A helical surface that mixes greasy side chains with charged ones poses a double problem. A binder must fit closely enough to push water off the nonpolar parts, yet any charge it covers needs a partner to replace the water lost. The target here, a tail assembly chaperone from Stappiaceae, presents such a surface.

Target sequence: MSQKTTPVELTLEEPVEHGGKTFDKLTFARKRKVRDLVAADDYKSILQKTGAVYASMAGVPAEVILDLDADDYANLEEQVAPLMGKSWEDVKMGFLTEEAASYGMQTAVQAELAKRAKASD

Starting design, a 91-residue minibinder: SEEEELLKKIEELEKKYPDDPVKLVEELLKEPAVQKNDALQEPLKIALKVIQSFEKRGLNFIALRVTKKFIELLKEFVRTMIEIEKKEKNQ

A model of the two together, with the target as the first chain:
């Protein structure tokens, strides 16, 4: 019943510079764990949260993933999909829900402020 | 004030139900301050449905994360309302 882990190595068509280092390859040697989701806590948007999870798995700063060429990012998602587990799309929907909640609550706050400002005239 | 009471209640319920997001939101929906204000009531009703959907599919960790975010936002909203009331009293 042991699951096989197939390492994924991704050679970047457009290397990323970060912190004085050049990242031209990303290696994903394990399946996603719950702890990788903790990395997403520092970010607000679905894209940033998703990128933070990939970065946690690859052992790189999140900025490296966020600064990838768009085609390299698309290839990353395709290649690492087998490592992300069946719940990954649901996790991303949760990230989107969090982002929508932030927008909706900010809108509700602004509406309530406007309502109260009118009432005090 | 009613908003200060609500803020305290939110914090109490967070401590009482740290791992039960459905119960937390259900109890918040019973609060009079929430029932009187559609700007509080409607988002919490939607949040409850979303949280229940994740829990029904066995995705409790996601439900907890989403709930934590909703509660953070709710507290910020209530704090904003409290600050507005303080300004109105000083005028």
């Amino acid at each position: 019943m042991s699951q096989k882990t197939t390492p994924v190595e991704l050679t970047l068509e457009e290397p990323v510079e970060h912190g004085g280092k050049t990242f031209d390859k990303l290696t994903f040697a394990r399946k996603r764990k719950v702890r990788d989701l903790v990395a997403a806590d520092d970010y607000k948007s679905i894209l940033q949260k998703t990128g933070a999870v990939y970065a946690s798995m690859a052992g790189v700063p999140a900025e490296v993933i966020l600064d990838l060429d768009a085609d390299d990012y698309a290839n990353l998602e395709e290649q690492v999909a087998p490592l992300m587990g069946k719940s990954w799309e649901d996790v991303k929907m949760g990230f989107l829900t969090e982002e929508a909640a932030s927008y909706g609550m900010q809108t509700a706050v602004q509406a309530e402020l406007a309502k109260r400002a009118k009432a005090s005239d | 004030s009613e908003e200060e009471e609500l803020l305290k209640k939110i914090e109490e319920l967070e401590k009482k139900y740290p791992d039960d997001p459905v119960k937390l939101v259900e109890e918040l929906l019973k609060e009079p301050a929430v029932q009187k204000n559609d700007a509080l009531q409607e988002p919490l009703k939607i949040a409850l449905k979303v949280i229940q959907s994740f829990e029904k599919r066995g995705l409790n960790f996601i439900a907890l994360r989403v709930t934590k975010k909703f509660i953070e936002l709710l507290k910020e909203f209530v704090r904003t309302m409290i600050e507005i009331e303080k300004k109105e009293k000083n005028q």

All structures and effects on binding described here are computed predictions, not laboratory measurements. Each round mutates the working design, meaning the best binder so far. Residues belong to the binder unless marked as the target's.

## Round 1

By the model's reckoning, changing alanine 39 to isoleucine and leucine 59 to glutamine makes a stronger binder. The starting design has no reliable placement on the target, but this variant does. Ile39, in helix 4, rests against target Ala108, Ala111 and Glu112, while Gln59, in the following loop, hydrogen-bonds to target Asp90. Either the added nonpolar bulk or the new polar group could be responsible. Both enter the working design.

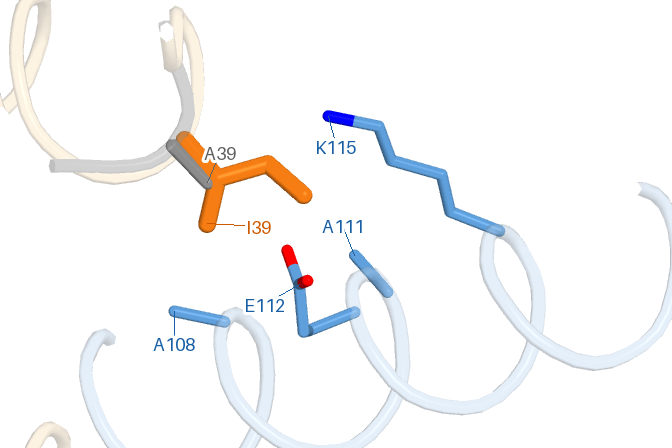
Alanine 39 to isoleucine, with the old side chain gray, the new one orange, and target Ala108, Ala111, Glu112 and Lys115 blue. Dashes in these pictures mark polar contacts in a single prediction; only those that persist from model to model count as bonds in the text.

## Round 2

The prediction is that phenylalanine 61 to methionine, arginine 65 to methionine, leucine 73 to alanine and isoleucine 84 to valine greatly weaken binding. No dependable complex emerges. Methionine cannot make Arg65's salt bridges to target Asp41 and Glu98. The other changes trim side chains that cover nonpolar patches, including target Leu37, Met105 and Leu113 respectively.

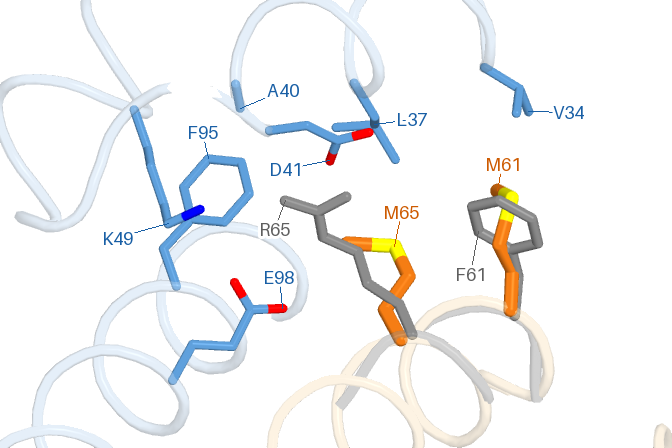
Arginine 65 and phenylalanine 61 to methionine, overlaid on the earlier pose near target Val34, Leu37, Asp41 and Glu98.

## Round 3

The variant with arginine 57 to tyrosine and lysine 69 to histidine is predicted to engage the target far less strongly. Arg57 pairs with target Asp90, and Lys69 lies against target Glu98. Both replacements are largely uncharged, so lost attraction to these acids may explain why the binder's position becomes uncertain.

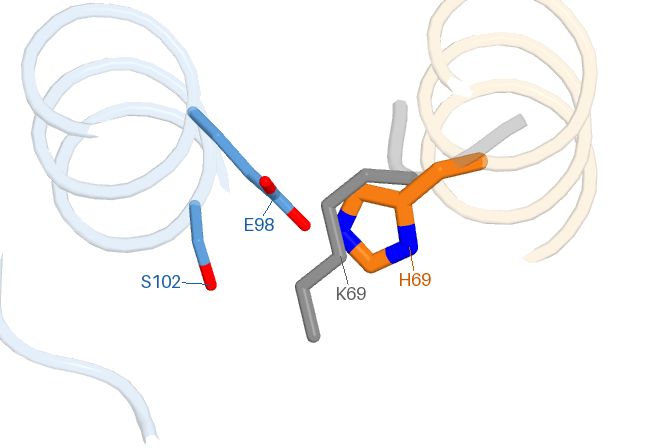
Lysine 69 to histidine, near target Glu98 and Ser102.

## Round 4

Built into the working design, isoleucine 39 to alanine, alanine 47 to leucine, arginine 65 to serine and leucine 73 to histidine sharply loosen predicted binding. The variant has no settled placement. It gives up Ile39's bulk and Arg65's charge, and puts a polar ring where Leu73 meets target Ala101, Ser102 and Met105. Ala47 has no consistent contact to lose.

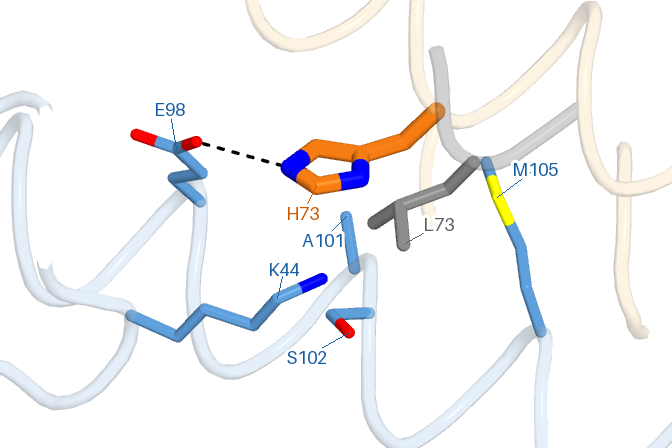
Leucine 73 to histidine, near target Glu98, Ala101, Ser102 and Met105.

## Round 5

By the model's reckoning, isoleucine 39 to tyrosine, phenylalanine 54 to isoleucine, valine 66 to aspartate and lysine 69 to tyrosine give a far weaker binder. It cannot be placed reliably. Adding an acid at 66 and removing a base at 69, both near target Glu98, plausibly creates repulsion. The Phe54 ring that covers target Met93 and Gly94 also disappears.

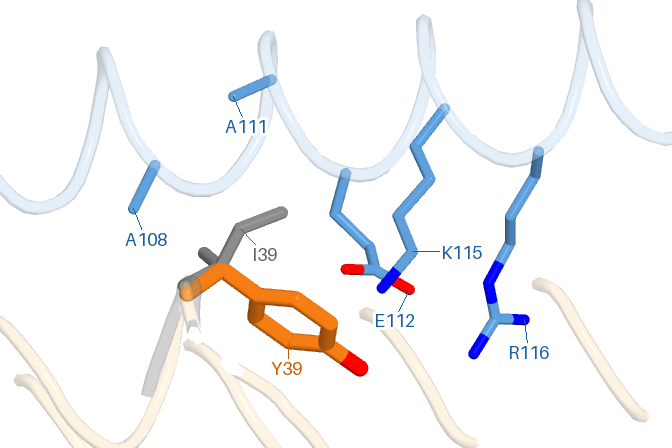
Isoleucine 39 to tyrosine, overlaid on the earlier pose near target Ala108, Ala111 and Glu112.

## Round 6

The expectation is that isoleucine 62 to methionine, arginine 65 to leucine, leucine 74 to tryptophan and methionine 81 to glutamate weaken binding severely. With no trustworthy complex, only the old contacts offer clues. Arg65's salt bridges are forfeited again, and glutamate brings a like charge to where Met81 touches target Glu112.

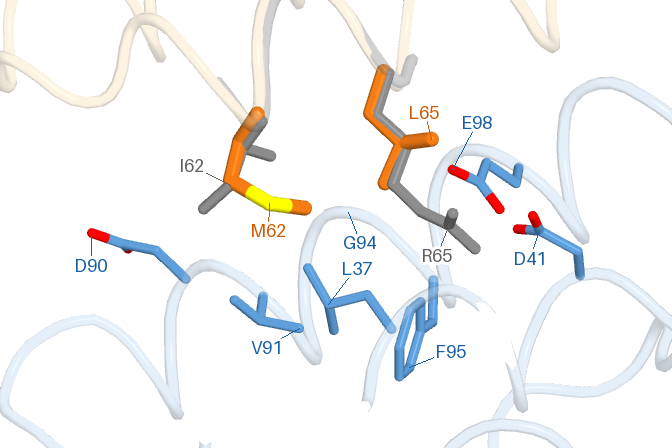
Arginine 65 to leucine and isoleucine 62 to methionine, overlaid on the earlier pose near target Asp41, Asp90, Val91 and Glu98.

## Round 7

With phenylalanine 54 to isoleucine, arginine 65 to glutamine and glutamate 88 to methionine, the binder is predicted to engage less strongly. Its position is again unresolved. Glutamine can donate hydrogen bonds but offers the target's acids no countercharge. Losing Phe54's packing may also matter, while Glu88 only grazes target Arg116 beforehand.

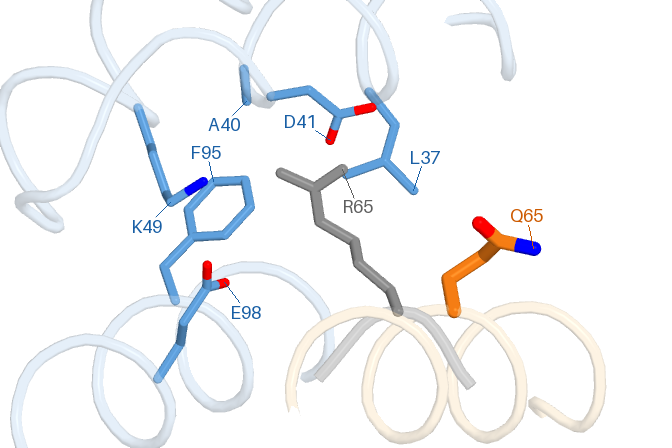
Arginine 65 to glutamine, near target Leu37, Asp41, Lys49 and Glu98.

## Round 8

Introduced together, valine 66 to tyrosine and leucine 74 to lysine greatly loosen modelled binding. Val66 brushes target Gly94, Thr97 and Glu98, and Leu74 just reaches target Met105. The variant finds no clear seat, perhaps because tyrosine is too large or lysine's charge suits a methionine neighbour poorly. A light contact need not mean spare room.

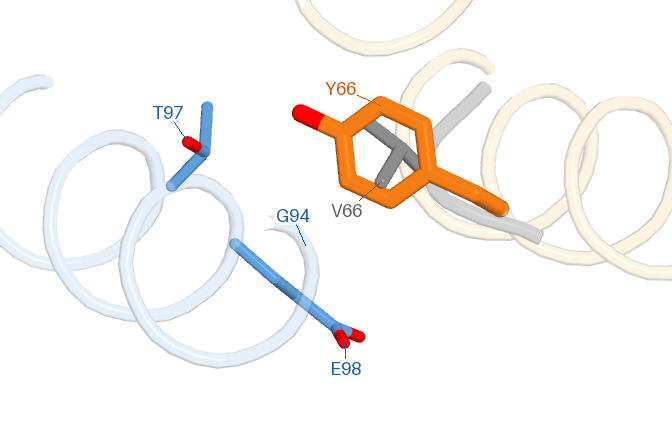
Valine 66 to tyrosine, near target Gly94, Thr97 and Glu98.

## Round 9

The model judges that glutamine 52 to lysine, glutamine 59 to asparagine, isoleucine 62 to leucine and leucine 73 to lysine make a much weaker binder. No convincing arrangement appears. Lys73 would bring charge onto target Ala101 and Met105, and the shorter Asn59 might not reach target Asp90.

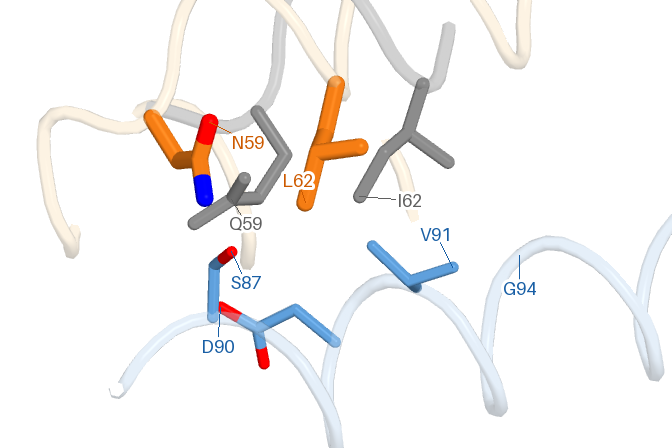
Isoleucine 62 to leucine and glutamine 59 to asparagine, near target Ser87, Asp90 and Val91.

## Round 10

The prediction is that proline 43 to asparagine, valine 50 to isoleucine, phenylalanine 54 to methionine and valine 66 to leucine strengthen binding. Where the valines hardly reach, Ile50 now presses on target Thr97, and Leu66 on target Gly94 and Thr97. Met54 meets target Asp90 and Met93, and Asn43 skims the surface. Elsewhere, Ile39 trades target Ala111 and Glu112 for Gly104 and Thr107, and Glu3 loses a salt bridge to target Arg116.

Slightly larger aliphatic side chains probably close gaps, and removing proline may steady helix 4. All four mutations are carried forward.

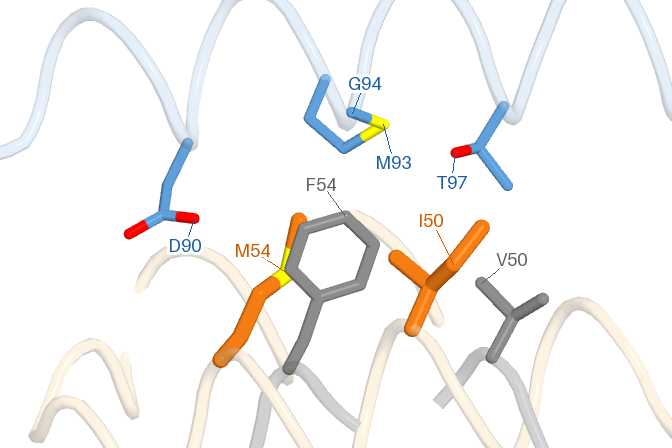
Phenylalanine 54 to methionine and valine 50 to isoleucine, near target Asp90, Met93, Gly94 and Thr97.

## Round 11

The variant with arginine 57 to tyrosine, glutamine 59 to leucine and arginine 65 to glutamate is expected to engage far less strongly than the new working design. It loses its defined placement. Target Asp90 is deprived of its salt-bridge partner, and target Asp41 would face an acid instead of a base, so charge mismatch is a likely cause.

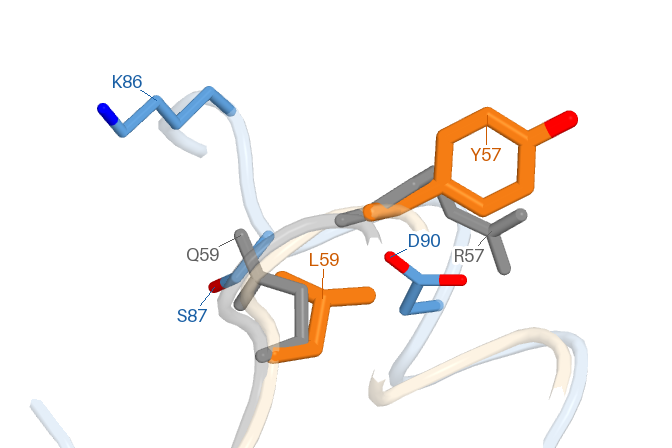
Glutamine 59 to leucine and arginine 57 to tyrosine, overlaid on the earlier pose near target Lys86, Ser87 and Asp90.

## Round 12

Built into the working design, leucine 44 to histidine, isoleucine 62 to leucine and leucine 73 to isoleucine greatly tighten predicted binding. Ile73 keeps target Met105 and exchanges target Ser102 for Glu98 and Ala101. Leu62 retains target Asp90 and Val91, while position 44 has no persistent contact before or after. Ile50 moves from target Thr97 to Met93, which Met54 releases, and Glu88 settles against target Arg116.

Isoleucine's branching may fit better at 73, but no mutation is tested alone, and these modest shifts do not fully explain so large a gain. All three are kept, including Leu62, which was part of a losing set in round 9.

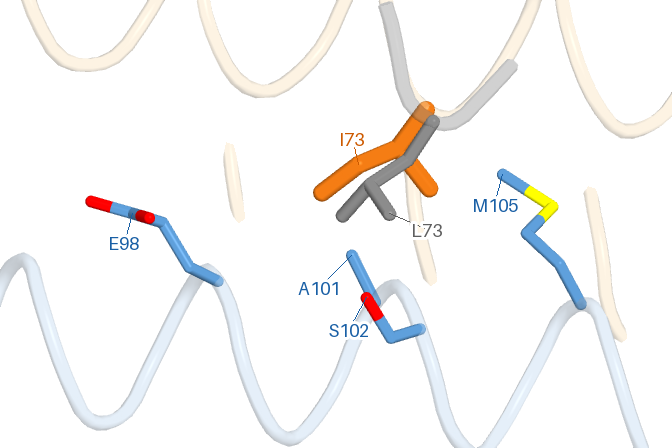
Leucine 73 to isoleucine, near target Glu98, Ala101, Ser102 and Met105.

## Round 13

By the model's reckoning, serine 53 to asparagine, arginine 57 to lysine and glutamine 59 to tyrosine give about as good a binder as the working design. Lys57 preserves the salt bridge to target Asp90, suggesting that either base serves. Asn53 hydrogen-bonds to that aspartate and Tyr59 leans on it, but Met54 and Leu62 lose touch with it. The mutations are not kept.

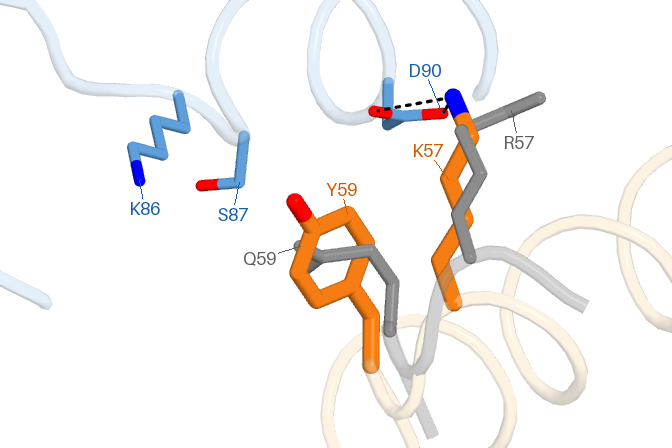
Glutamine 59 to tyrosine and arginine 57 to lysine, near target Lys86, Ser87 and Asp90.

## Round 14

The expectation is that isoleucine 39 to phenylalanine, leucine 40 to isoleucine, isoleucine 50 to tryptophan and leucine 66 to glutamine weaken binding greatly. Trp50 spreads across target Met93, Gly94 and Thr97, and Gln66 hydrogen-bonds to the target's Gly94 backbone and Glu98. However, position 39 loses target Gly104, and Arg65 loses its bridge to target Glu98. The new bonds may not repay those losses and the cost of burying an amide.

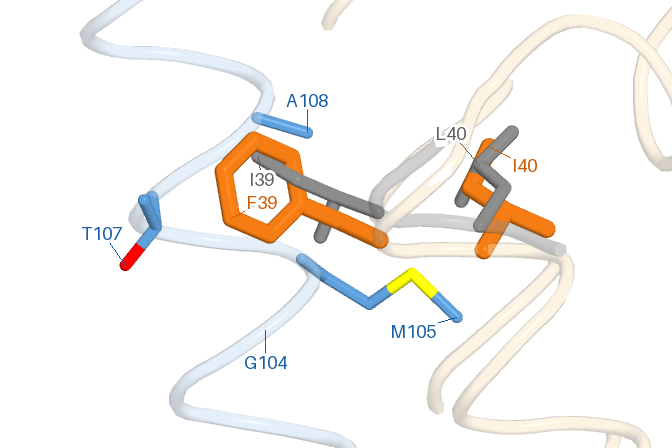
Isoleucine 39 to phenylalanine and leucine 40 to isoleucine, near target Gly104, Met105, Thr107 and Ala108.

## Round 15

With leucine 66 to threonine, lysine 69 to histidine, threonine 80 to tryptophan and glutamate 88 to leucine, the binder is predicted to engage much less strongly. Salt bridges from Lys69 to target Asp41 and from Glu88 to target Arg116 vanish, and Thr66 falls short of target Gly94. His69's hydrogen bond to target Glu98 apparently cannot compensate, and Trp80 finds no new partner.

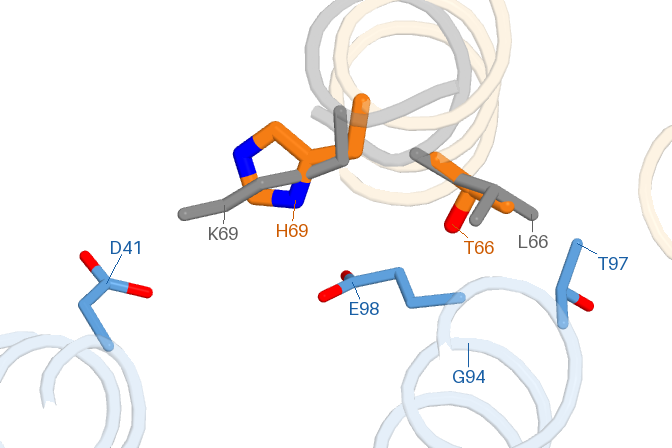
Leucine 66 to threonine and lysine 69 to histidine, near target Asp41, Gly94, Thr97 and Glu98.

## Round 16

Introduced together, asparagine 43 to alanine, glutamine 59 to asparagine, arginine 65 to serine and phenylalanine 77 to leucine sharply loosen computed binding. The binder no longer has a credible placement. Likely costs are Arg65's salt bridges and the broad Phe77 ring that covers target Met105, Ala108 and Val109.

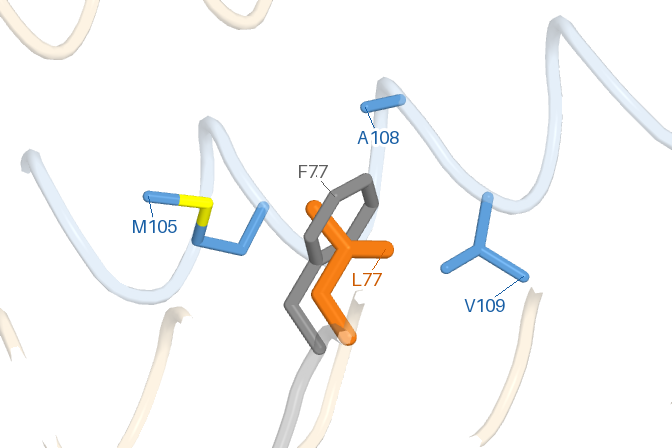
Phenylalanine 77 to leucine, near target Met105, Ala108 and Val109.

## Round 17

The model judges that threonine 80 to phenylalanine, isoleucine 84 to phenylalanine and glutamate 88 to glutamine make a weaker binder. The rings retain target Val109 and Leu113 respectively, but positions 84 and 88 both let go of target Arg116. Glu3 now pairs with that arginine and Met81 reaches target Leu113, seemingly without making up the difference.

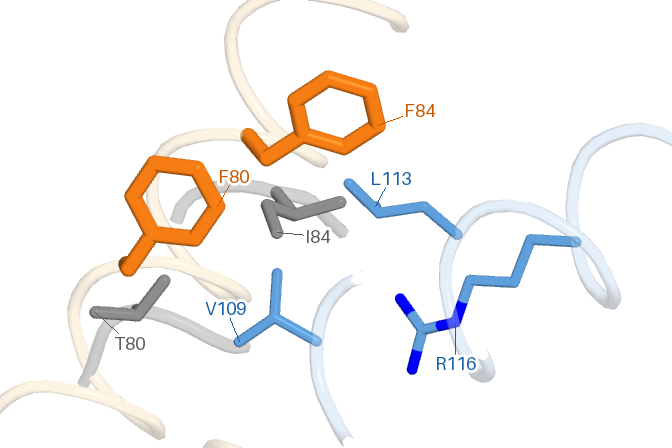
Isoleucine 84 and threonine 80 to phenylalanine, near target Val109, Leu113 and Arg116.

## Round 18

The prediction is that alanine 47 to tyrosine, arginine 65 to methionine and isoleucine 84 to tyrosine weaken binding severely. Tyr47 gains packing against target Thr97, but Met65 keeps none of arginine's contacts with target Leu37, Asp41 and Glu98, and Tyr84 loses target Arg116. Length without charge appears insufficient at 65.

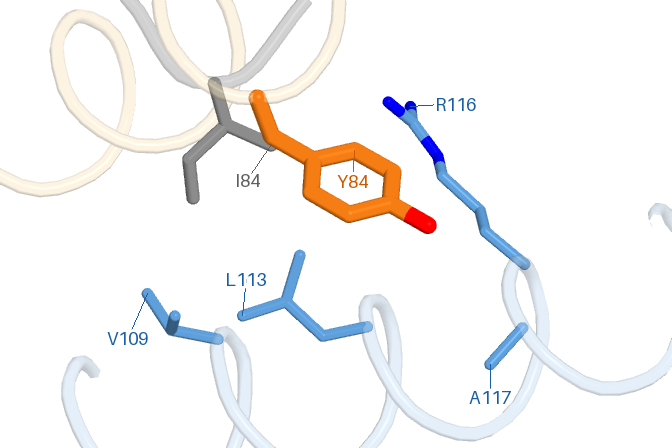
Isoleucine 84 to tyrosine, near target Val109, Leu113 and Arg116.

## Round 19

The variant with isoleucine 50 to tyrosine, arginine 65 to proline and glutamate 85 to alanine is expected to engage far less strongly. Positions 50 and 85 keep their neighbours, whereas Pro65 makes no lasting target contact and, lacking a backbone NH, may disturb helix 5. A new salt bridge from Lys69 to target Glu98 does not rescue the variant.

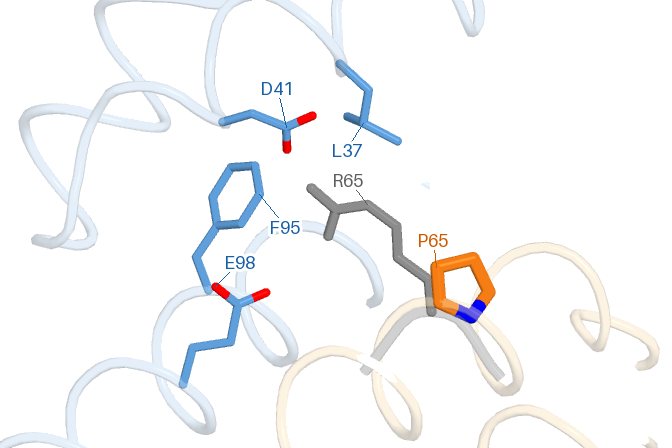
Arginine 65 to proline, near target Leu37, Asp41, Phe95 and Glu98.

## What the target wants

The best design comes from round 12 and includes the mutations of rounds 1 and 10. It is predicted to bind far better than the start, through a confidently modelled interface.

Final sequence: SEEEELLKKIEELEKKYPDDPVKLVEELLKEPAVQKNDILQENHKIALKIIQSMEKRGQNFLALRLTKKFIEILKEFVRTMIEIEKKEKNQ

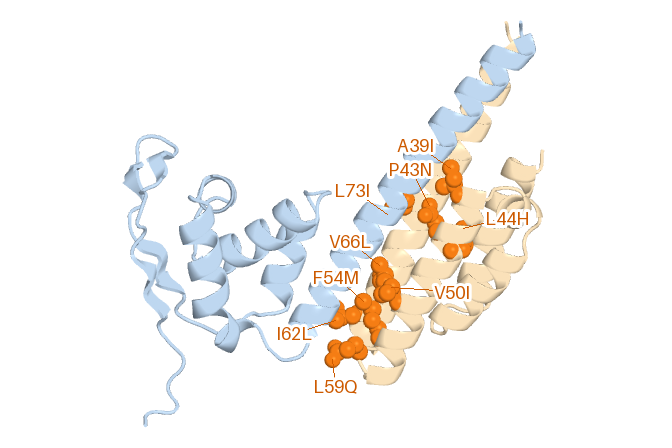
The final complex, with the target pale blue, the binder pale orange, and side chains that differ from the start as orange spheres.

Because mutations always come in groups, preferences at single positions are inferences. The predictions favor complementary charges: Arg65 and Lys69 facing target Asp41 and Glu98, arginine or lysine at 57 facing target Asp90, and Glu88 facing target Arg116. Every variant that replaces Arg65 fares worse.

They also favor a mostly nonpolar strip along helices 4 and 5. Ile50, Met54, Leu62 and Leu66 cover the target from Asp90 to Thr97, with the loop's Gln59 alongside at target Ser87. Leu40, Phe70, Ile73, Leu74 and Phe77 surround target Met105, while Ile39, Thr80, Met81 and Ile84 extend the strip toward target Arg116.

The predictions argue against removing or reversing those charges, placing polar side chains at 66 or 73, and adding aromatic bulk at 39, 50, 66, 80 or 84. They favor modest adjustments of size and branching that leave the salt bridges intact.